User: The target is the flagellar protein FliT from Paenibacillus, possibly just one domain of it, and the binder is a nanobody. How does the starting design sit?

Target: MNREEILEQLQSKYSEIVKCNQITLYYELEKEIDSCYEVLQSSSQDAYSEKELNLLQEVASLHQTIVGMMEVKKQQMTKLNQLAKDNYARTAVTESYFFDKQS

Starting nanobody: QVQLQESGGGLVQAGGSLRLSCAASGTLSGIPMMGWYRQAPGKERELVAGIFPRGITVYADSVKGRFTISRDNAKNTVYLQMNSLKPEDTAVYYCAVRKLKTGNPDDVYDYWGQGTQVTVSS

Predicted starting complex, target first:
């Protein structure tokens, strides 16, 4: 699969996550998304074409939207953890794992 | 609102090196996309290097292998290391930051620095 095809797959996967507005779909697709990025991060020395640059910019914009969806989920989990703290504290492990994947 | 502060330009002999810095500040932290453009007299502004999420970097053909873009997320600062400089690299270099809007492919960069002059003498 060439670089343009990998970028198209990322764009499609990210678009579906955003369209469904369900961050759980990101976690279901995470392995495939990570595999796409592994190839891009080790990609050839060739410069990006105009089409590849446009796709990458679209993927980056969708990435920002997904980060925003994660932040909303984090705030929801924080509110639930605050209620649990009024009785007894619980660890917010999901939130910690969540932020380890961003950079 | 994002404000960009560029530094590191100057005069250097061919074969020399410079390191440009662009610090982003303002109401948004963790800016995921930053890039460098340059404009030589009488030429259109061109993309030199960009840094994207997950550490994806892009370079113009004319600078690949000589320039390296990097980012310090804690400082919201992007660096451009320029090695093996040539007179053809003489230009005003601009830092740019992408707006955080999504679903609008025409909205690539919303904020620009003032530019820093790089002059490479032969």
């Amino acid at each position: 699969m060439n670089r343009e095809e990998i970028l198209e797959q990322l764009q499609s996967k990210y678009s579906e996550i955003v369209k469904c507005n369900q961050i759980t779909l990101y976690y279901e697709l995470e392995k495939e998304i990570d595999s796409c990025y592994e190839v891009l991060q080790s990609s050839s020395q060739d410069a990006y074409s105009e089409k590849e640059l446009n796709l990458l910019q679209e993927v980056a914009s969708l990435h920002q939207t997904i980060v925003g969806m994660m932040e909303v989920k984090k705030q929801q989990m924080t509110k639930l953890n605050q209620l649990a703290k009024d009785n007894y504290a619980r660890t917010a492990v999901t939130e910690s794992y969540f932020f380890d994947k961003q950079s | 609102q994002v404000q960009l502060q560029e530094s590191g330009g100057g005069l250097v002999q061919a074969g020399g090196s410079l390191r440009l810095s662009c610090a982003a500040s303002g109401t948004l932290s963790g800016i995921p996309m930053m890039g460098w453009y340059r404009q030589a007299p009488g030429k259109e502004r061109e993309l030199v290097a960009g840094i994207f999420p997950r550490g994806i970097t892009v370079y113009a053909d004319s600078v690949k292998g000589r320039f390296t873009i990097s980012r310090d997320n804690a400082k919201n600062t992007v660096y451009l290391q320029m090695n093996s400089l040539k007179p053809e690299d003489t230009a005003v270099y601009y830092c740019a930051v992408r707006k955080l809007k999504t679903g609008n492919p025409d909205d690539v960069y919303d904020y620009w620095g003032q530019g820093t002059q790089v002059t490479v003498s032969s």

Expert: All structures and outcomes here are computed; no binder has been made or measured. Numbering is sequential along each chain, not an antibody scheme.

The site is mostly helical. In the binder's CDR2, R54 forms a salt bridge with target D34, lies against Y37 and hydrogen-bonds to Q41 through its backbone. Binder I56 nestles among target Y37, L40, Q41 and L56. Binder F52 meets target L56 and Q57, binder P53 meets target A60 and H63, and binder V58 meets target Y48 and L53.

From CDR1 and CDR3, P32 and L100 both rest on target Q64. In the framework, L47 touches target L53, and K64 hydrogen-bonds to the backbone of target Q45.

User: Mutations are all in the binder, each trial building on the baseline, the best design so far. Is predicted binding stronger or weaker with R98S?

Expert: Much weaker. Binder R98, in CDR3, only grazes target Q57, yet with serine the model cannot place the binder reliably. So light a contact does not explain the loss.

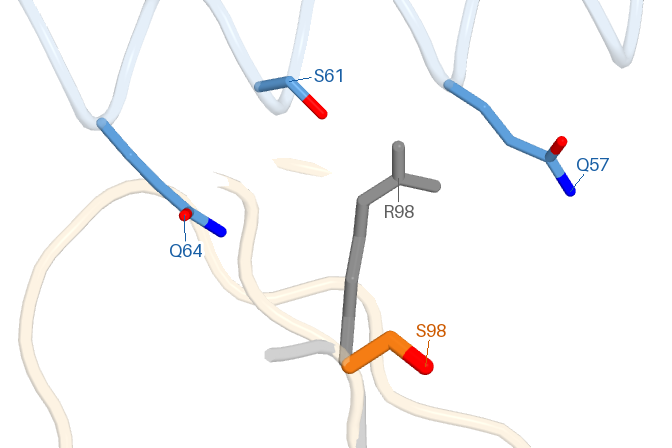
R98S overlaid on the baseline pose near target Q57, S61 and Q64, with the old side chain gray, the new one orange and target residues blue. Here and below, any dashes link polar atoms that lie close in one sampled model; the text counts only contacts that most of the models share.

User: Is R54I predicted to bind more strongly?

Expert: No, far more weakly, and no dependable pose emerges. Isoleucine has no charge to pair with target D34, and its short, branched side chain probably cannot lie along Y37 as arginine does.

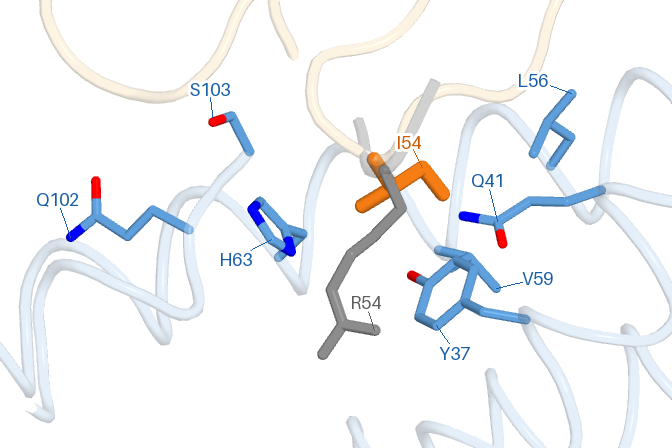
R54I overlaid on the baseline pose, with target Y37, Q41 and H63.

User: Does R98H weaken or strengthen the modelled grip?

Expert: It weakens it greatly, leaving the placement uncertain. Histidine keeps more bulk than serine, so arginine's reach or charge may matter, perhaps in shaping CDR3 as well as approaching target Q57.

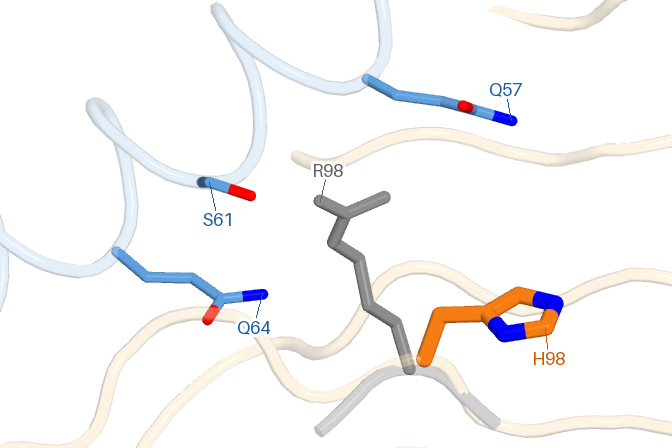
R98H superimposed on the baseline pose beside target Q57, S61 and Q64.

User: Classify M33R: is it expected to enhance affinity, reduce it or be neutral?

Expert: Strongly affinity-reducing in the prediction. Binder M33, in CDR1, has no consistent target contact, and the arginine variant finds no convincing pose. A charge here might disturb packing between the binder's loops.

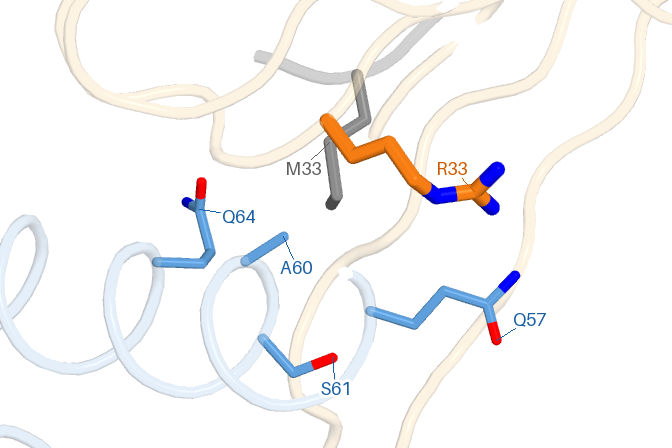
M33R with target Q57, A60, S61 and Q64.

User: How does L100F rank against the baseline in predicted binding?

Expert: Far above it, so it becomes the baseline. Leucine touches only target Q64, whereas phenylalanine spreads across Q57, A60, S61 and Q64, and its backbone hydrogen-bonds to Q64. The broad ring seems suited to the shallow surface that the small A60 and S61 leave on this helix.

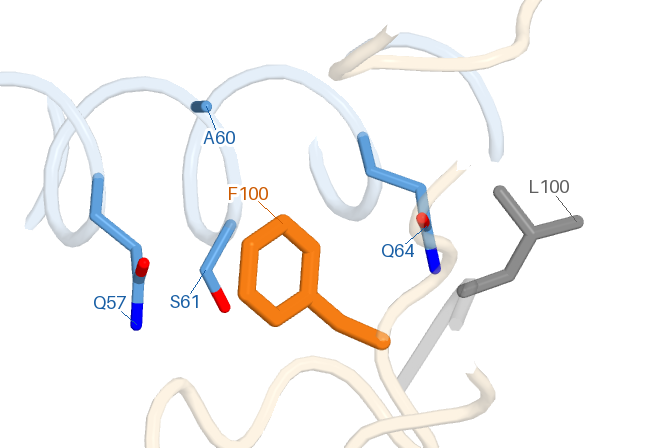
L100F with target Q57, A60, S61 and Q64.

User: Stronger or weaker predicted binding for P53G?

Expert: Much weaker. Binder P53 sits against target A60 and H63, while the glycine variant has no trustworthy pose. Glycine removes both the packing surface and proline's rigidity, which may loosen the turn carrying binder R54.

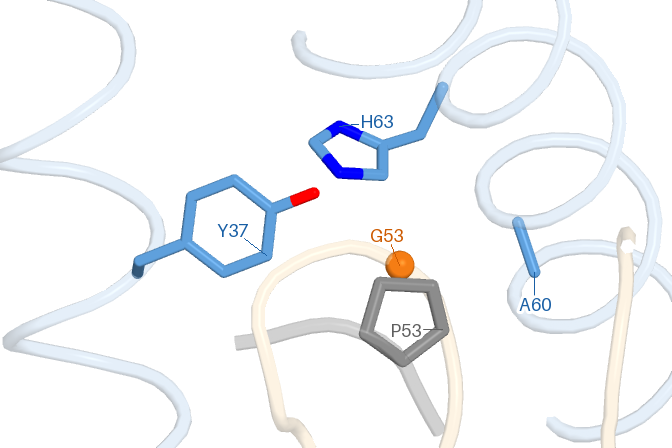
P53G with target Y37, A60 and H63.

User: Does F100Q appear to bind more strongly?

Expert: No, it is predicted to bind more weakly. Glutamine keeps the backbone hydrogen bond to target Q64 and adds bonds to T65 and to the backbone at S61 and T65, but the ring's packing is gone. Exposed hydrogen bonds compete with water, so they probably repay less than covering that surface does.

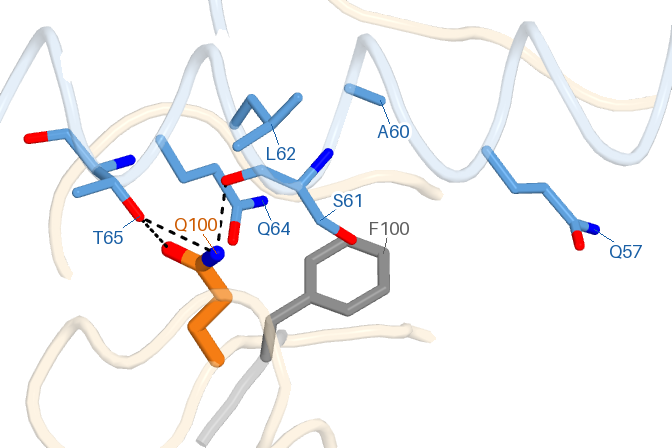
F100Q with target Q57, A60, S61, Q64 and T65.

User: What does R54F do to the predicted grip?

Expert: It weakens it sharply, with no settled pose. A ring could in principle stack on target Y37, but it cannot replace arginine's salt bridge to D34.

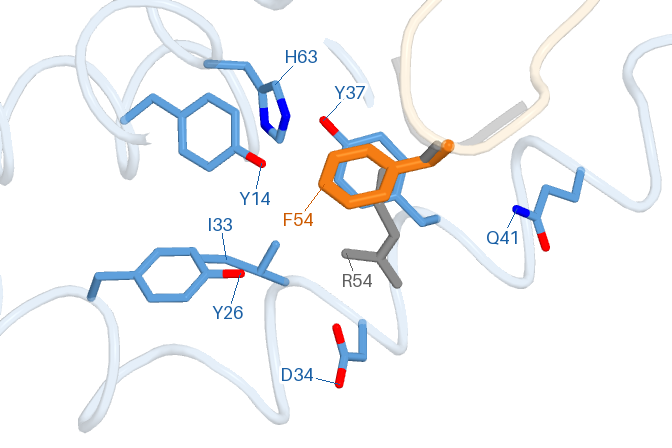
R54F with target D34, Y37, Q41 and H63.

User: Which class of predicted affinity does R54H fall into?

Expert: Strongly affinity-reducing. Histidine still rests on target Y37 and keeps the backbone bond to Q41, but the salt bridge to D34 disappears. Since the other contacts survive, this points to the charge pair as a major part of arginine's value.

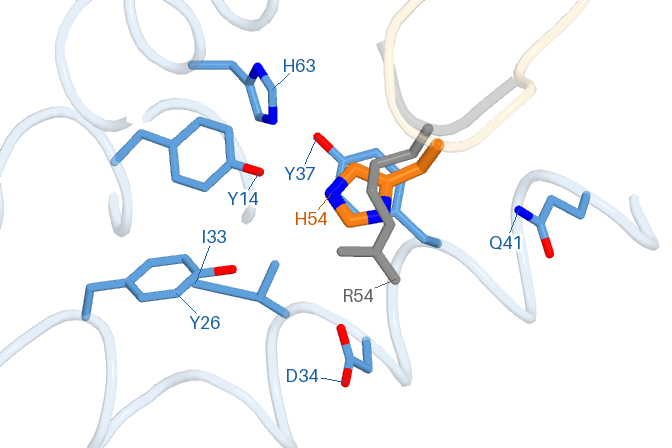
R54H with target D34, Y37, Q41 and H63.

User: Where does P32I/F52E/F100L/K101L rank in predicted binding?

Expert: Above the baseline, which it replaces. Binder I32 keeps proline's contacts with target A60 and Q64 and adds S61. Binder E52 leans on target L56 as phenylalanine does. Restoring L100 narrows that position's contacts to target S61 and Q64, and neither lysine nor leucine at binder 101 steadily touches the target.

Elsewhere, the backbone of binder I31 gains a hydrogen bond to target Q64, binder P53 shifts from target A60 to Q64, and binder K64 gains packing on target D46. The loops may be sharing the helix differently, but no single mutation can take the credit.

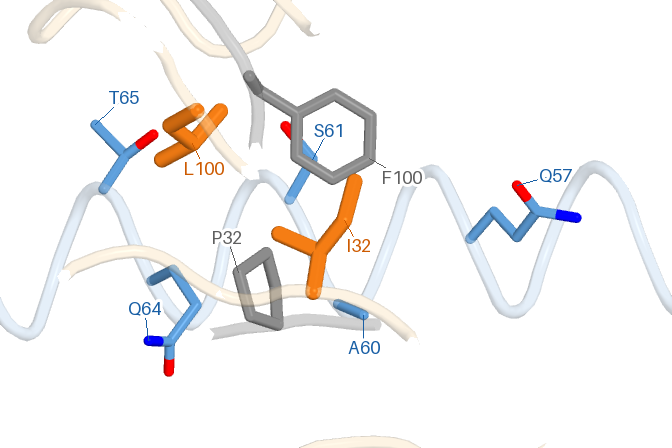
F100L and P32I with target Q57, A60, S61, Q64 and T65.

User: Is I31Q/I56Y/L100N/P105S modelled as stronger or weaker?

Expert: Much weaker, with no reliable placement. Tyrosine may crowd the niche that binder I56 fills among target Y37, L40, Q41 and L56. Asparagine and serine also offer less nonpolar surface where binder L100 and P105 meet the helix around target S61. The damage cannot be assigned to any one mutation.

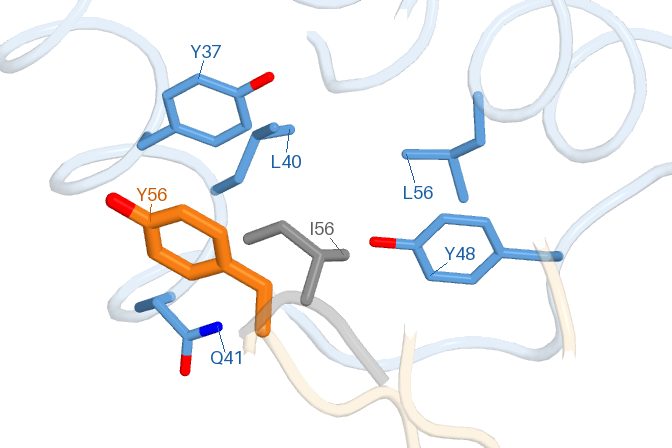
I56Y with target Y37, L40, Q41, Y48 and L56.

User: Is I32S/R54Y/G55N/L100H expected to bind more strongly?

Expert: No, the prediction is far weaker and the pose unresolved. In this baseline, binder R54 pairs with target D34 and lies against Y37 and H63, so losing it is a likely cause. Replacing binder I32 and L100 may also cost packing on target S61 and Q64.

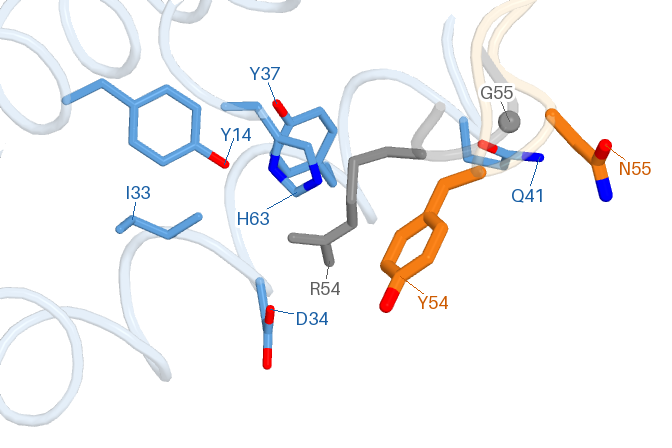
R54Y and G55N overlaid on the baseline pose, with target D34, Y37, Q41 and H63.

User: Does G103K tighten or loosen the predicted hold?

Expert: It loosens it greatly, and the model settles on no clear arrangement. Binder G103 merely brushes target T65, so contacts say little. CDR3 may need a backbone shape that glycine adopts more easily.

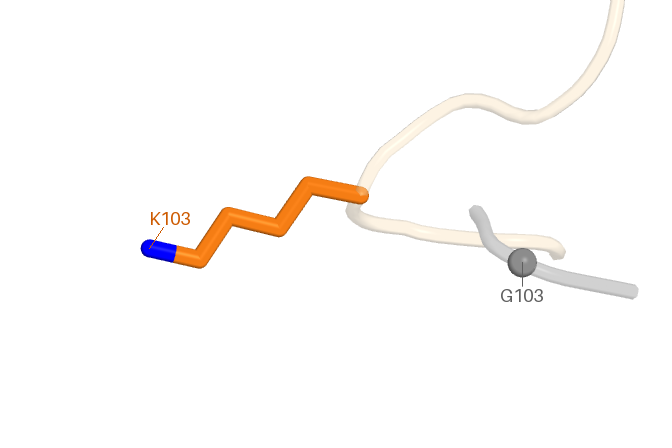
G103K superimposed on the baseline pose, with no target residue near enough to draw.

User: How would you classify the predicted effect of P105Y on affinity?

Expert: About neutral, so the baseline keeps proline. Both residues lie against target S61 and L62 and bond to S61 through their backbone, which suggests some freedom in the side chain. Farther away, binder K64 trades its salt bridge with target D46 for a hydrogen bond to that residue's backbone.

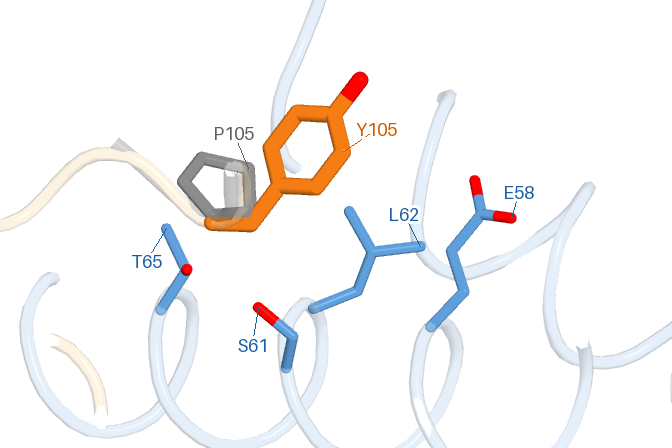
P105Y with target E58, S61, L62 and T65.

User: Where does R54Y alone rank in the predictions?

Expert: Far below the baseline, without a credible pose. Tyrosine offers a ring and a hydroxyl but no positive charge for target D34, a lack it shares with isoleucine, phenylalanine and, largely, histidine.

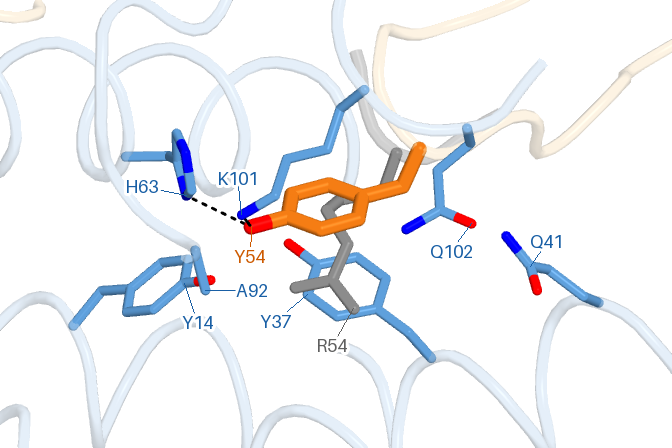
R54Y with target Y14, Y37, Q41 and H63.

User: Stronger or weaker computed binding for I31Q/I32L/V58L/L100I?

Expert: Much weaker. Binder Q31 loses the backbone bond to target Q64, although L32 keeps isoleucine's contacts. Binder L58 retains target Y48 but swaps L53 for L56. Binder I100 leaves target Q64, touching Q57 and bonding to S61 through its backbone.

Binder P53 also loses target Q64, binder I56 loses target L56, and binder K64 loses its salt bridge to target D46. Mostly conservative swaps seem, together, to spoil the fit.

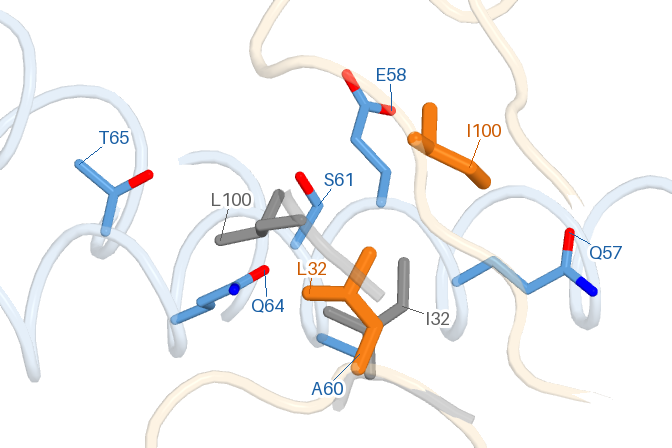
I32L and L100I with target Q57, A60, S61 and Q64.

User: Is R54Y/G55S/Y59W/L100W predicted to bind more strongly?

Expert: No, far more weakly, with the binder's position left uncertain. Binder G55 and Y59 only skim target Q41 and A47, respectively, while L100 packs against target S61 and Q64. R54Y alone already brings a large predicted loss, so little can be learned about the other mutations.

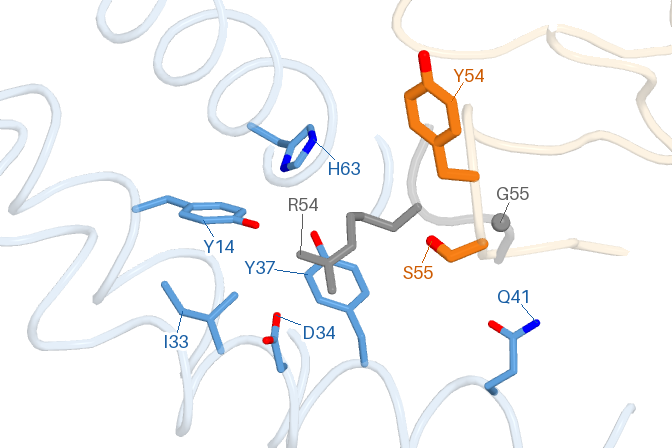
R54Y and G55S overlaid on the baseline pose, with target D34, Y37, Q41 and H63.

User: Does E52H weaken or strengthen the expected grip?

Expert: The predicted grip weakens greatly. Histidine still touches target L56, but binder I32 and P105 lose packing on target S61, and binder L100 loses target Q64. The ring may nudge the binder out of register. Size alone is a doubtful explanation, since earlier baselines carry phenylalanine here.

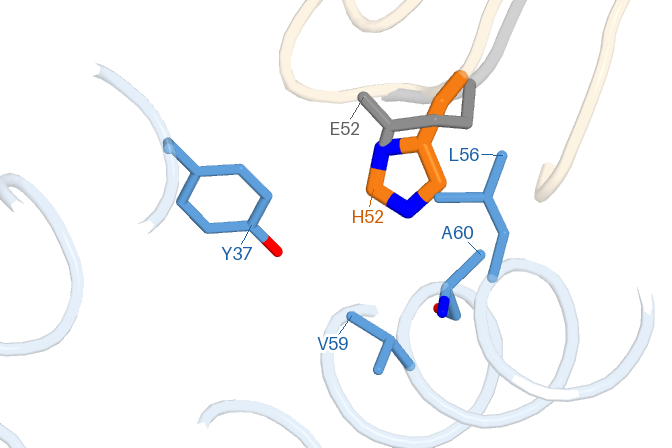
E52H with target Y37, L56, V59 and A60.

User: Is I31L/E52L/R54Y/G55N predicted to be affinity-enhancing, affinity-reducing or neutral?

Expert: Strongly affinity-reducing, as modelled, and no firm pose appears. Leucine might suit target L56, which binder E52 touches, but any benefit is hidden in a variant that also gives up the salt bridge to target D34.

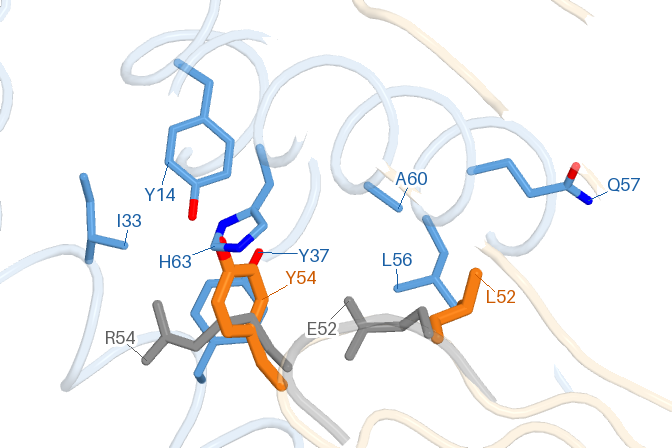
R54Y and E52L overlaid on the baseline pose, with target Y37, L56, Q57, A60 and H63.

User: Which design comes out best overall?

Expert: The one carrying P32I/F52E/K101L relative to the start, with position 100 back at leucine. It is predicted to bind far better than the starting design, and its interface is modelled with confidence.

Final nanobody: QVQLQESGGGLVQAGGSLRLSCAASGTLSGIIMMGWYRQAPGKERELVAGIEPRGITVYADSVKGRFTISRDNAKNTVYLQMNSLKPEDTAVYYCAVRKLLTGNPDDVYDYWGQGTQVTVSS

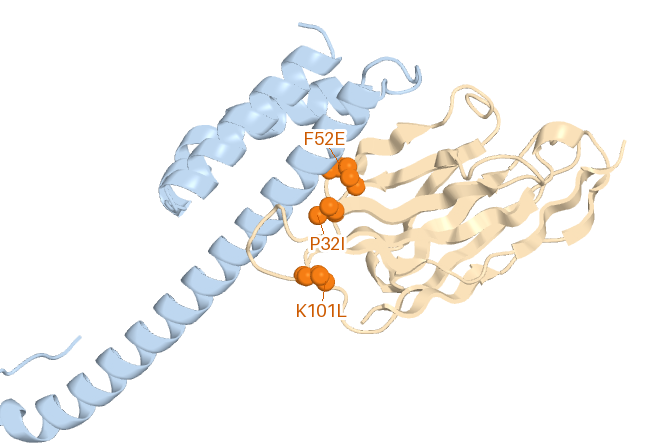
The final complex, with the target pale blue, the binder pale orange and side chains that differ from the start as orange spheres.

User: What does this target want from a binder?

Expert: The predictions most clearly favor arginine at binder 54, long and positively charged, pairing with target D34 while lying against Y37. They favor proline beside it at 53. Binder I56 and V58 supply compact nonpolar packing on the patch around target L40, Y48, L53 and L56, though neither is varied alone.

Along target A60, S61 and Q64, the predictions favor nonpolar cover from binder 32 and 100. Phenylalanine at 100 beats leucine and glutamine in the earlier setting, while the best design combines L100 with I32 and E52. Binder 105 accepts proline or tyrosine.

They also favor keeping binder M33 and R98, which both contact target Q57 in the final model, and G103. The changes to avoid are removing the charge at 54, putting histidine at 52, trading the packing at 100 for hydrogen bonds, and assuming that a residue with little target contact is free to change.